# Designing an antibody Fv against a polymer-forming cytoskeletal protein

The target is a polymer-forming cytoskeletal protein from Oscillospiraceae.

Target sequence: MEQEAFINWERRSIIGARARLRGNIACPALEVYGEVAGEISAEGTVLLHPGARVTGSLRAGQVVLRPGAVLTKAQGGSL

Starting Fv, numbered sequentially along each chain: VH: QVQLVQSGAEVKKPGASVKVSCKGSGYNFTLYVLHWVRQAPGQRLEWIGEILPLLNSPKYNQKFKGRVTLTVDISASTAYMELSSLRSEDTAVYYCAREPGPSPSEDDRPIWGQGTLVTVSS VL: DVVMTQSPLSLPVTPGEPASISCRSSQSLLAISGYNVLNWYLQKPGQSPQLLIYGASNRLSGVPDRFSGSGSGTDFTLKISRVEAEDVGVYYCMQFYDEPFTFGQGTKVEIK

A model of the two together, with the target as the first chain:
Amino acid sequence: MEQEAFINWERRSIIGARARLRGNIACPALEVYGEVAGEISAEGTVLLHPGARVTGSLRAGQVVLRPGAVLTKAQGGSL
Amino acid sequence: QVQLVQSGAEVKKPGASVKVSCKGSGYNFTLYVLHWVRQAPGQRLEWIGEILPLLNSPKYNQKFKGRVTLTVDISASTAYMELSSLRSEDTAVYYCAREPGPSPSEDDRPIWGQGTLVTVSS
Amino acid sequence: DVVMTQSPLSLPVTPGEPASISCRSSQSLLAISGYNVLNWYLQKPGQSPQLLIYGASNRLSGVPDRFSGSGSGTDFTLKISRVEAEDVGVYYCMQFYDEPFTFGQGTKVEIK
């Protein structure tokens, strides 16, 4: 499991289990083990691994949520 | 109904390879992670690896790196585990298992195949 | 590798009495979301394993409420409030937070 974020704007990006990112991510594909607060936009697949958390919004060609992954819409927040 | 049906028992000699199939039905085969797990006689369960058919991007227990290959045939809704360079220690029941989905519905619950006994003997 | 340690390894029980199984991991299984990436399985004699508890404390649909899971981080417990004959088998905890995913040794629950 990745421990840090690896952002690859041309391929698959990985948000490691200890990474906490705030902001927006636009990339072809994404795997999330850690936390993202903001908006994710991907042409292909976004895969949220067990224990991952995305707060905000998510647009993708396909979204896969593994057990324990959380995707919630931001409430009252500025994202 | 959701089910996973595995290929039948195999008897192999040391040094050979085995390929176990796991056919999924009753669900969208591409969207759920499939795990492969084995259990040698009297031993604990051991994770071999996983594959998400949508991405066709397997992950392996490093203990088996170089000897195991996980593949899928999406058109046949079938996953395969191939283990090469067999040794007597590889004698075990091999399971495929679909992990649960994000919700507790009937269609998202975990499902295990019936198991495939692979025996490696001289 | 994350080491999963169960105790006891053998647990004979009288029907109707409670049972408690401990599972300890060598690393925290508490994910950033607050989810504990820890499952409990029961393998009945001659059967494939079946999931009972996911996320440390969530019963799978159809699992009787006499089963309960608790704990967080590195220490987890499965309790059966009143053991029935159908509960016999080997119970495993499993972590799937850090690869390779690993199981405990198993706890054999049997009627005495």
């Amino acid at each position: 499991m990745e421990q840090e974020a690896f952002i690859n704007w041309e391929r698959r990006s990985i948000i490691g289990a200890r990474a906490r990112l705030r902001g927006n991510i636009a990339c072809p594909a994404l795997e999330v083990y850690g936390e993202v607060a903001g908006e994710i936009s991907a042409e292909g697949t976004v895969l949220l691994h067990p224990g991952a958390r995305v707060t905000g919004s998510l647009r993708a060609g396909q979204v896969v949520l593994r057990p324990g992954a959380v995707l919630t819409k931001a409430q009252g927040g500025s994202l | 109904q959701v089910q996973l049906v595995q290929s039948g028992a195999e008897v192999k000699k040391p040094g050979a390879s085995v390929k176990v199939s796991c056919k999924g039905s009753g669900y969208n085969f591409t969207l759920y992670v499939l795990h492969w797990v084995r259990q040698a006689p009297g031993q604990r369960l051991e994770w071999i690896g996983e594959i998400l058919p949508l991405l066709n991007s397997p992950k392996y227990n490093q203990k088996f790196k170089g000897r195991v290959t996980l593949t899928v045939d999406i058109s046949a809704s079938t996953a395969y585990m191939e283990l090469s360079s067999l040794r007597s220690e590889d004698t075990a029941v091999y399971y495929c298992a679909r992990e649960p989905g994000p919700s507790p519905s009937e269609d998202d619950r975990p499902i295990w195949g019936q198991g495939t006994l692979v025996t490696v003997s001289s | 590798d994350v080491v999963m340690t169960q105790s006891p390894l053998s647990l004979p029980v009288t029907p109707g009495e409670p049972a408690s199984i401990s599972c300890r991991s060598s690393q925290s299984l508490l994910a950033i979301s607050g989810y504990n990436v820890l499952n409990w399985y029961l393998q009945k004699p001659g059967q494939s394993p079946q999931l009972l508890i996911y996320g440390a404390s969530n019963r799978l649909s159809g699992v009787p409420d006499r089963f309960s899971g608790s704990g967080s981080g590195t220490d987890f417990t499965l309790k059966i409030s009143r053991v029935e004959a159908e509960d016999v088998g080997v119970y495993y905890c499993m972590q799937f937070y850090d690869e390779p995913f690993t199981f405990g040794q198993g706890t054999k629950v049997e009627i005495k």

All structures and binding effects here are computed rather than measured, so they may be mistaken.

## Design 1: light-chain I32V

Light-chain Ile32, in CDR-L1, rests against target Arg20, Gly34 and Glu35. Would the I32V variant outcompete the starting design for the target?

Result: Yes, plausibly, and by a wide predicted margin. Val32 sits against target Gly34 and Ala52, and its backbone hydrogen-bonds to target Arg53. Light-chain Ser33 and Phe96 also gain contacts, so the shorter side chain may let the loop settle closer. I32V is carried forward.

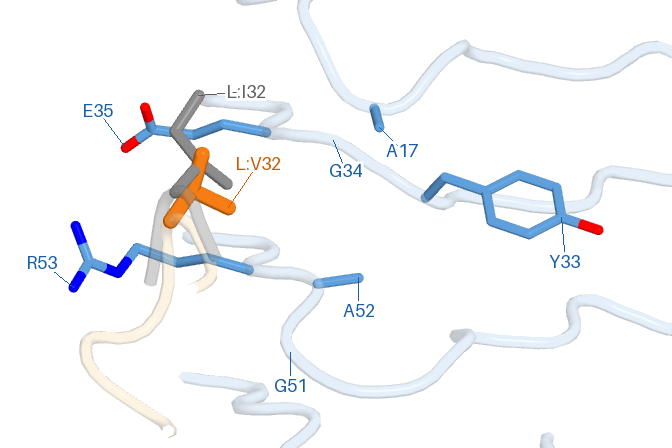
Light-chain I32V, with the old side chain gray, the new one orange, and target residues including Gly34, Ala52 and Arg53 blue. Each close-up shows one of several predicted models, with close polar atoms joined by dashes; some don't hold up in repeat predictions, and the text doesn't count them.

## Design 2: light-chain E99W

Light-chain Glu99, in CDR-L3, only grazes target Tyr33. After E99W, does the antibody bind more or less avidly?

Result: Apparently neither; predicted binding looks unchanged. Trp99 lies against target Met1 and Tyr33, but heavy-chain Lys59 loses its salt bridge to target Glu31. Gain and loss may cancel, and the mutation is set aside.

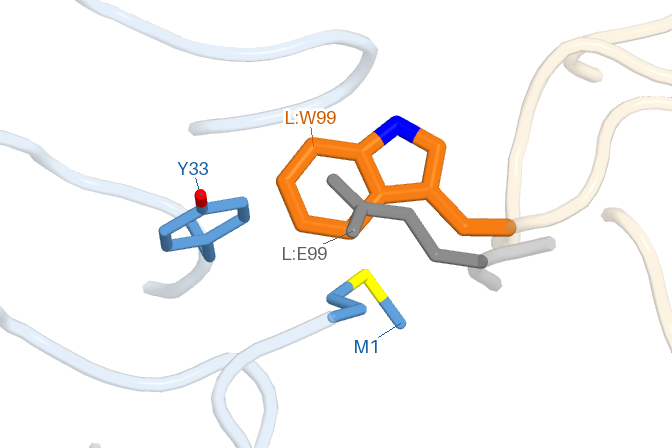
Light-chain E99W beside target Met1 and Tyr33.

## Design 3: heavy-chain L55N

Heavy-chain Leu55, in CDR-H2, leans on target Arg12 and Thr45. Does L55N strengthen or weaken the complex?

Result: It is predicted to weaken it greatly. The variant cannot be placed reliably on the target, so its contacts are unknown. A polar amide may be a poor substitute for a nonpolar side chain here. Leu55 stays.

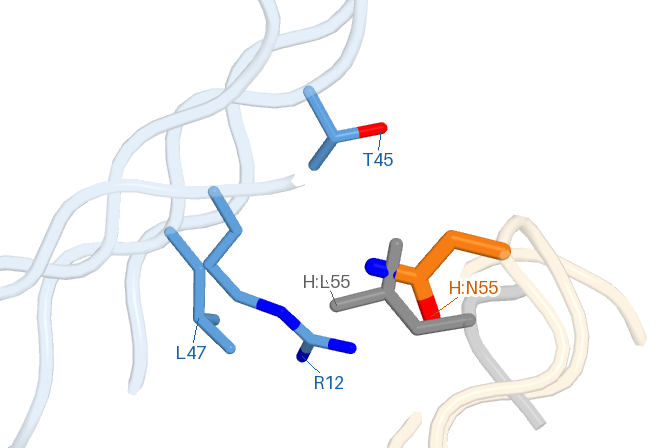
Heavy-chain L55N with target Arg12, Thr45 and Leu47.

## Design 4: heavy-chain P100Q

Heavy-chain Pro100, in CDR-H3, just brushes target Pro67. If P100Q were made, would you call the variant a stronger or weaker binder?

Result: Stronger, by prediction. Gln100 makes equally faint contact, and although light-chain Val32 now meets target Glu35, the contacts do not really explain the gain. P100Q joins I32V in the best design so far.

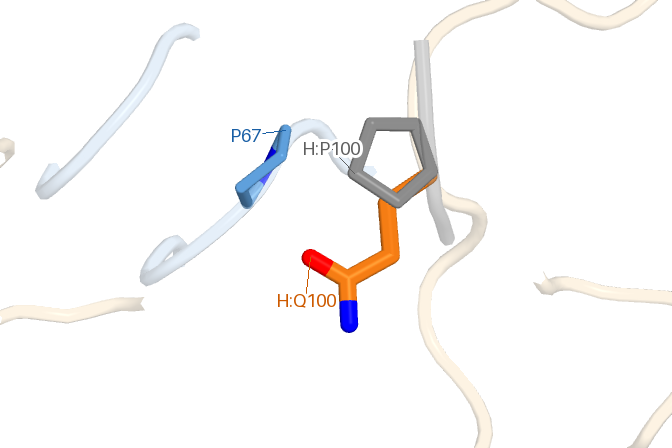
Heavy-chain P100Q next to target Pro67.

## Design 5: light-chain V32H

In the best design so far, light-chain Val32 nestles among target Arg20, Gly34, Glu35, Ala52 and Arg53. Does V32H weaken or strengthen the association?

Result: It sharply weakens the modelled association. His32 still touches target Gly34 and hydrogen-bonds to the backbone of target Ala17 and Gly51, but valine's other contacts disappear. The ring is probably too bulky for this niche, and Val32 is retained.

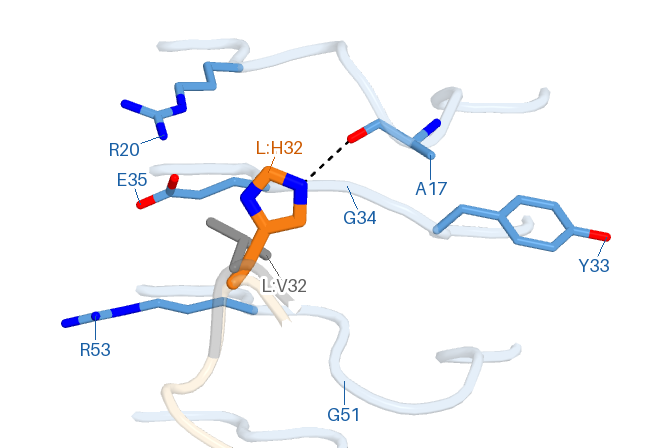
Light-chain V32H among target Ala17, Gly34, Gly51 and Arg53.

## Design 6: light-chain A31V

Light-chain Ala31, in CDR-L1, lies against target Gly51. Would the A31V variant outcompete the best design so far?

Result: No, it is expected to lose heavily. Val31 still meets target Gly51, but light-chain Val32 trades contacts with target Ala52 and Arg53 for hydrogen bonds to Ala17 and Arg20. Light-chain Ser33 loses its backbone pairing with target Gly51. The added bulk seems to displace the loop, so Ala31 stays.

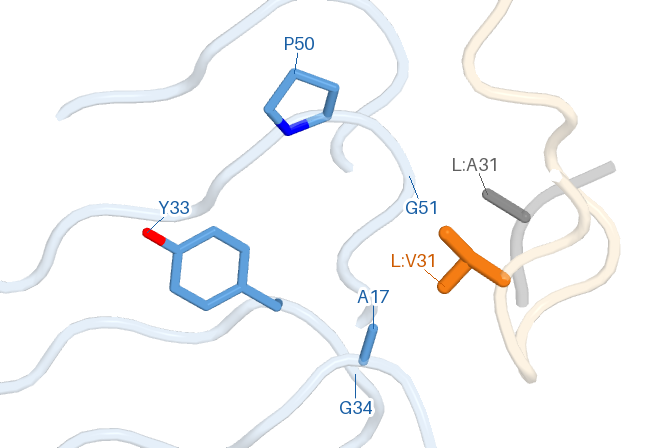
Light-chain A31V near target Ala17, Pro50 and Gly51.

## Design 7: heavy-chain L54H

Heavy-chain Leu54, in CDR-H2, covers target Thr45 and Gln62. After L54H, does the antibody bind more or less avidly?

Result: Much less avidly, the prediction suggests. His54 hydrogen-bonds to target Gln62 but leaves Thr45. The polar bond apparently cannot repay the loss of leucine's nonpolar fit against these strands, and the mutation is dropped.

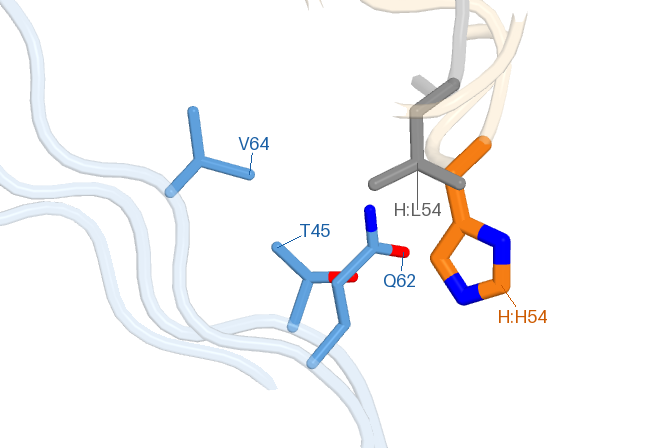
Heavy-chain L54H with target Thr45, Gln62 and Val64.

## Design 8: light-chain Y35R

Light-chain Tyr35, in CDR-L1, rests on the target loop at Pro67 and Gly68. Does Y35R strengthen or weaken the complex?

Result: It weakens the predicted complex severely, and no dependable binding arrangement emerges. Proline and glycine offer a surface that plausibly suits an aromatic ring better than a flexible, charged chain. Tyr35 is kept.

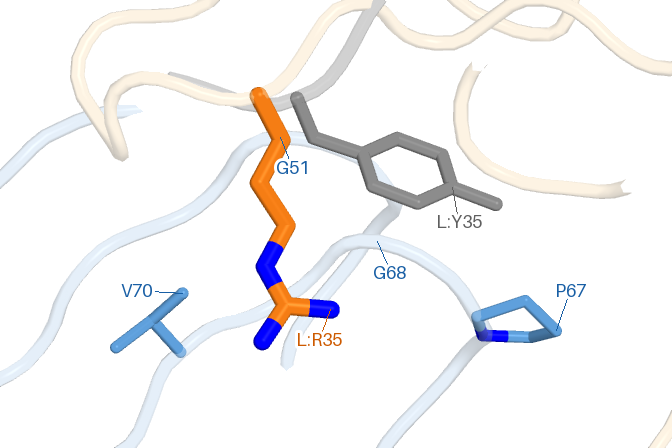
Light-chain Y35R beside target Pro67, Gly68 and Val70.

## Design 9: heavy-chain D108S + light-chain V32G + S33Y

Heavy-chain Asp108, in CDR-H3, has no lasting target contact. Light-chain Val32 fills its niche, while light-chain Ser33 hydrogen-bonds to the backbone of target Gly51 and Gly68. With D108S + V32G + S33Y, would you call the variant a stronger or weaker binder?

Result: Far weaker, as computed, with an uncertain position on the target. Removing valine and enlarging serine could both unseat CDR-L1, but the three effects cannot be separated. None of the mutations is kept.

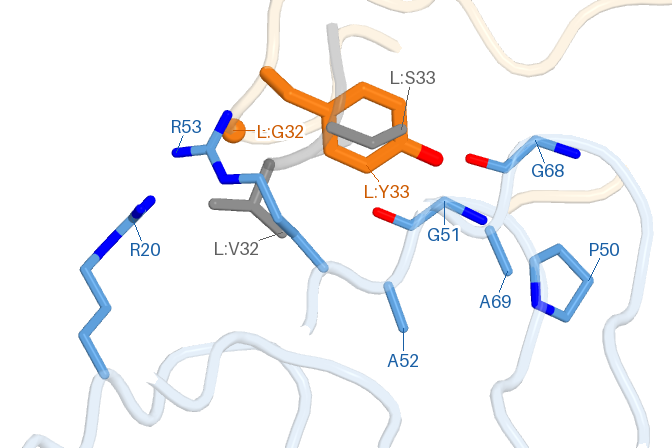
Light-chain V32G + S33Y, laid onto the earlier design's pose, with target Gly51, Arg53 and Gly68.

## Design 10: light-chain V32A

Light-chain Val32 touches target Arg20, Gly34, Glu35, Ala52 and Arg53. Does V32A weaken or strengthen the association?

Result: It is expected to weaken it greatly. Ala32 makes backbone hydrogen bonds to target Gly51 and Arg53, yet the packing is gone. With isoleucine and histidine also ranking lower, the niche appears to fit valine's size closely. Val32 remains.

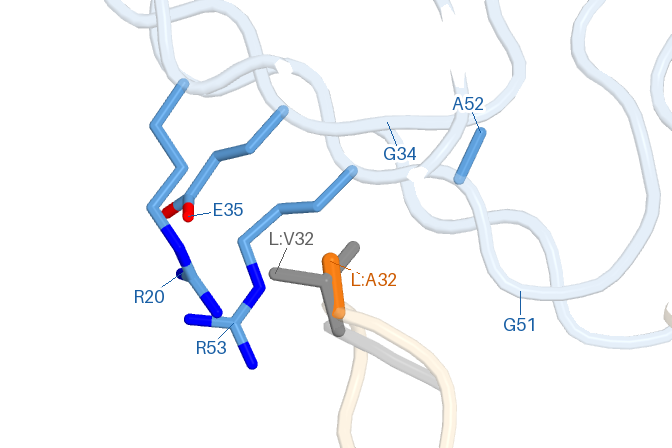
Light-chain V32A among target Gly34, Gly51, Ala52 and Arg53.

## Design 11: heavy-chain V33I + light-chain V32G + V37L

Heavy-chain Val33, in CDR-H1, touches target Arg66. In CDR-L1, light-chain Val32 occupies its niche and Val37 meets target Pro50. Would V33I + V32G + V37L outcompete the best design so far?

Result: No, it is predicted to fall far behind. Ile33 keeps target Arg66 and Leu37 adds target Gly51, but Gly32 only skims target Arg20 and Glu35. Given alanine's showing, glycine is the likeliest cause, though it is not isolated here. The set is discarded.

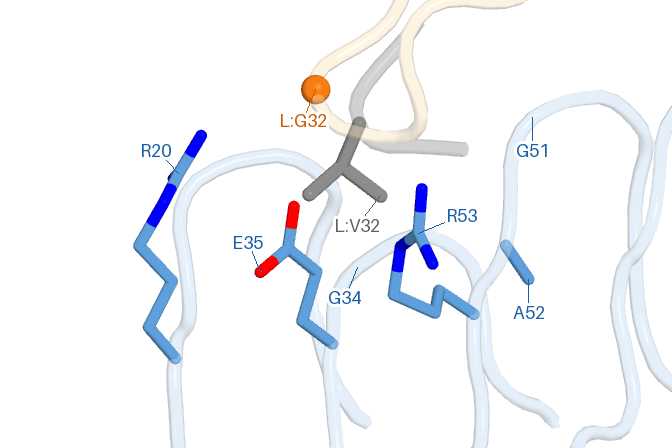
Light-chain V32G with target Arg20, Gly34 and Glu35.

## Design 12: light-chain S33R

Light-chain Ser33 bonds to the target backbone at Gly51 and Gly68 and touches target Val70. After S33R, does the antibody bind more or less avidly?

Result: Far less avidly, it seems from the prediction, which yields no trustworthy placement. Arginine probably cannot fit where serine's small hydroxyl reaches the target backbone. Ser33 stays.

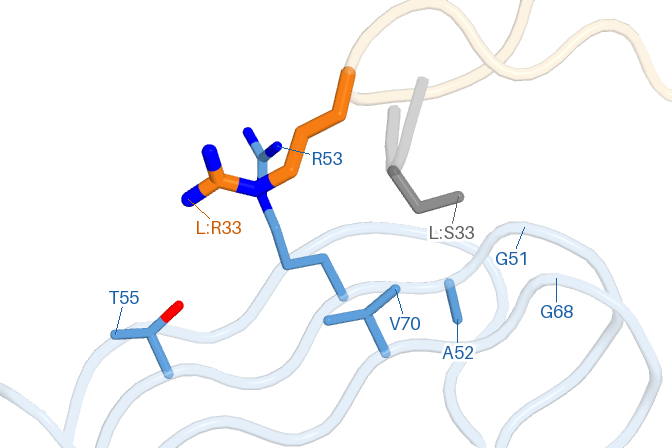
Light-chain S33R, laid onto the earlier design's pose, near target Gly51, Gly68 and Val70.

## Design 13: light-chain V37L + F96Y + E99W

Light-chain Val37 meets target Pro50. In CDR-L3, Phe96 lies against target Pro50 and Pro67, and Glu99 grazes target Tyr33. Does V37L + F96Y + E99W strengthen or weaken the complex?

Result: It strengthens the modelled complex. Leu37 spans target Pro50, Gly51 and Gly68, Tyr96 keeps both prolines, and Trp99 covers target Met1 and Tyr33. Light-chain Asp98 and Phe101 also engage target Met1.

Broader packing may outweigh the loss of some CDR-L1 hydrogen bonds and the heavy-chain Lys59 salt bridge. E99W alone was neutral earlier, and no single mutation can take the credit. All three are carried forward.

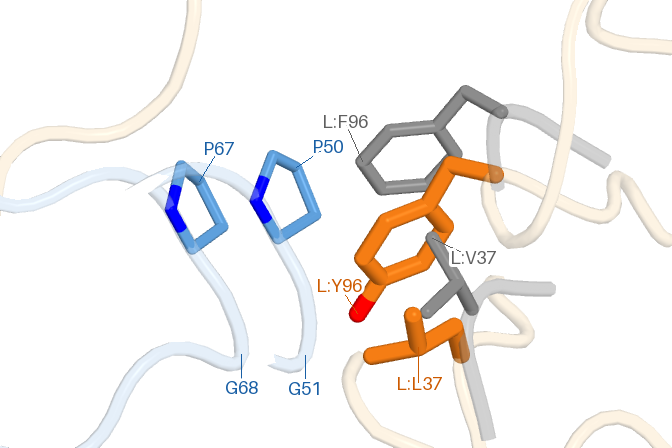
Light-chain V37L + F96Y with target Pro50, Gly51, Pro67 and Gly68.

## Design 14: heavy-chain P102Q + light-chain V32G + W99I

Heavy-chain Pro102, in CDR-H3, touches target Leu65. Light-chain Val32 sits in its niche, and light-chain Trp99 covers target Met1 and Tyr33. If P102Q + V32G + W99I were made, would you expect a stronger or weaker binder?

Result: Much weaker, by prediction. Gln102 still reaches target Leu65, but Gly32 offers only a backbone hydrogen bond to target Arg53, and Ile99 makes no consistent contact. Lost packing at both light-chain sites may contribute, in unknown shares. None is adopted.

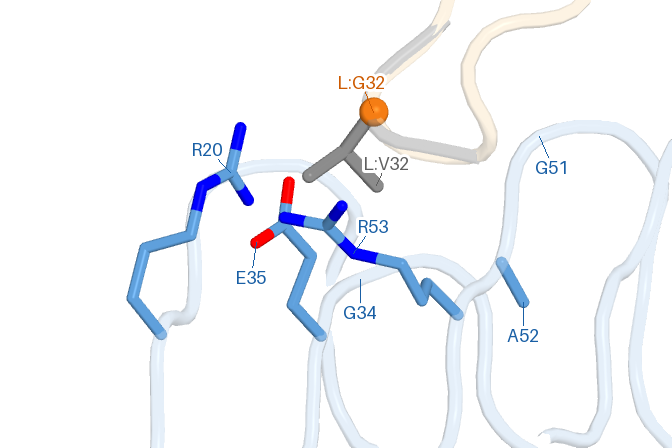
Light-chain V32G beside target Gly34, Ala52 and Arg53.

## Design 15: heavy-chain L55V

Heavy-chain Leu55 now rests on target Thr45. Does L55V weaken or strengthen the association?

Result: Neither; predicted binding is comparable. Val55 only brushes target Arg12, while heavy-chain Leu54 picks up target Gln62. Since asparagine fared poorly, nonpolar character may matter more here than a particular contact. Leu55 is retained.

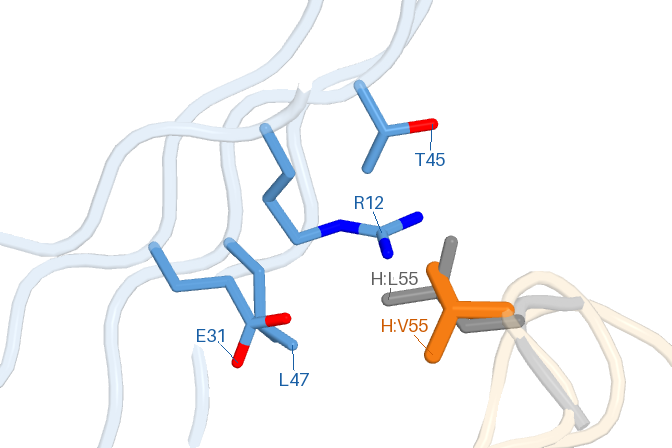
Heavy-chain L55V with target Arg12, Thr45 and Leu47.

## The resulting antibody

Design 13 is the best overall, combining heavy-chain P100Q with light-chain I32V + V37L + F96Y + E99W. It is predicted to bind far better than the start, and its interface is modelled with confidence.

Its sequence: VH: QVQLVQSGAEVKKPGASVKVSCKGSGYNFTLYVLHWVRQAPGQRLEWIGEILPLLNSPKYNQKFKGRVTLTVDISASTAYMELSSLRSEDTAVYYCAREQGPSPSEDDRPIWGQGTLVTVSS VL: DVVMTQSPLSLPVTPGEPASISCRSSQSLLAVSGYNLLNWYLQKPGQSPQLLIYGASNRLSGVPDRFSGSGSGTDFTLKISRVEAEDVGVYYCMQYYDWPFTFGQGTKVEIK

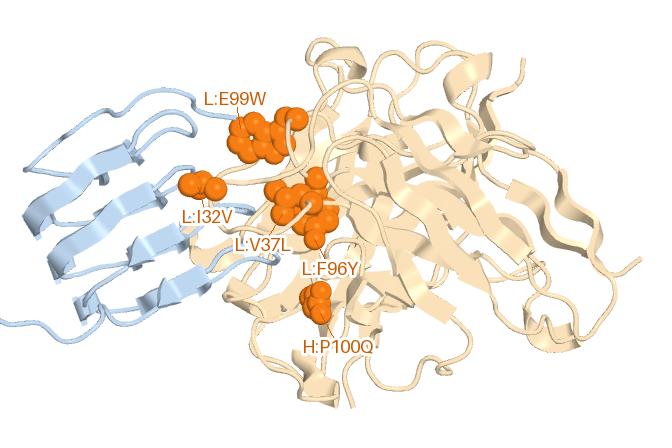
The whole complex, with the target pale blue, the antibody pale orange, and side chains that differ from the start as orange spheres.

## What this target wants from a binder

The predictions favor a closely fitted CDR-L1. That means small light-chain Ala31 against target Gly51, valine at light-chain position 32 beside target Gly34 and Ala52, light-chain Ser33 bonding to the target backbone, and aromatic light-chain Tyr35 over target Gly68. Light-chain Leu37, Tyr96 and Trp99 are favored as a group, spreading nonpolar and aromatic surface over target Pro50, Pro67, Met1 and Tyr33.

On the heavy chain, they favor leucine at position 54, leucine or valine at 55, and glutamine over proline at 100. Heavy-chain Glu50 and Glu99 form salt bridges with target Arg66, though no mutation tests their importance.

The changes to avoid, by these predictions, are added bulk at light-chain positions 31 to 33, shrinking light-chain Val32, arginine in place of light-chain Tyr35, and polar replacements for heavy-chain Leu54 or Leu55. At light-chain position 32 and heavy-chain position 54, new hydrogen bonds do not appear to make up for lost packing.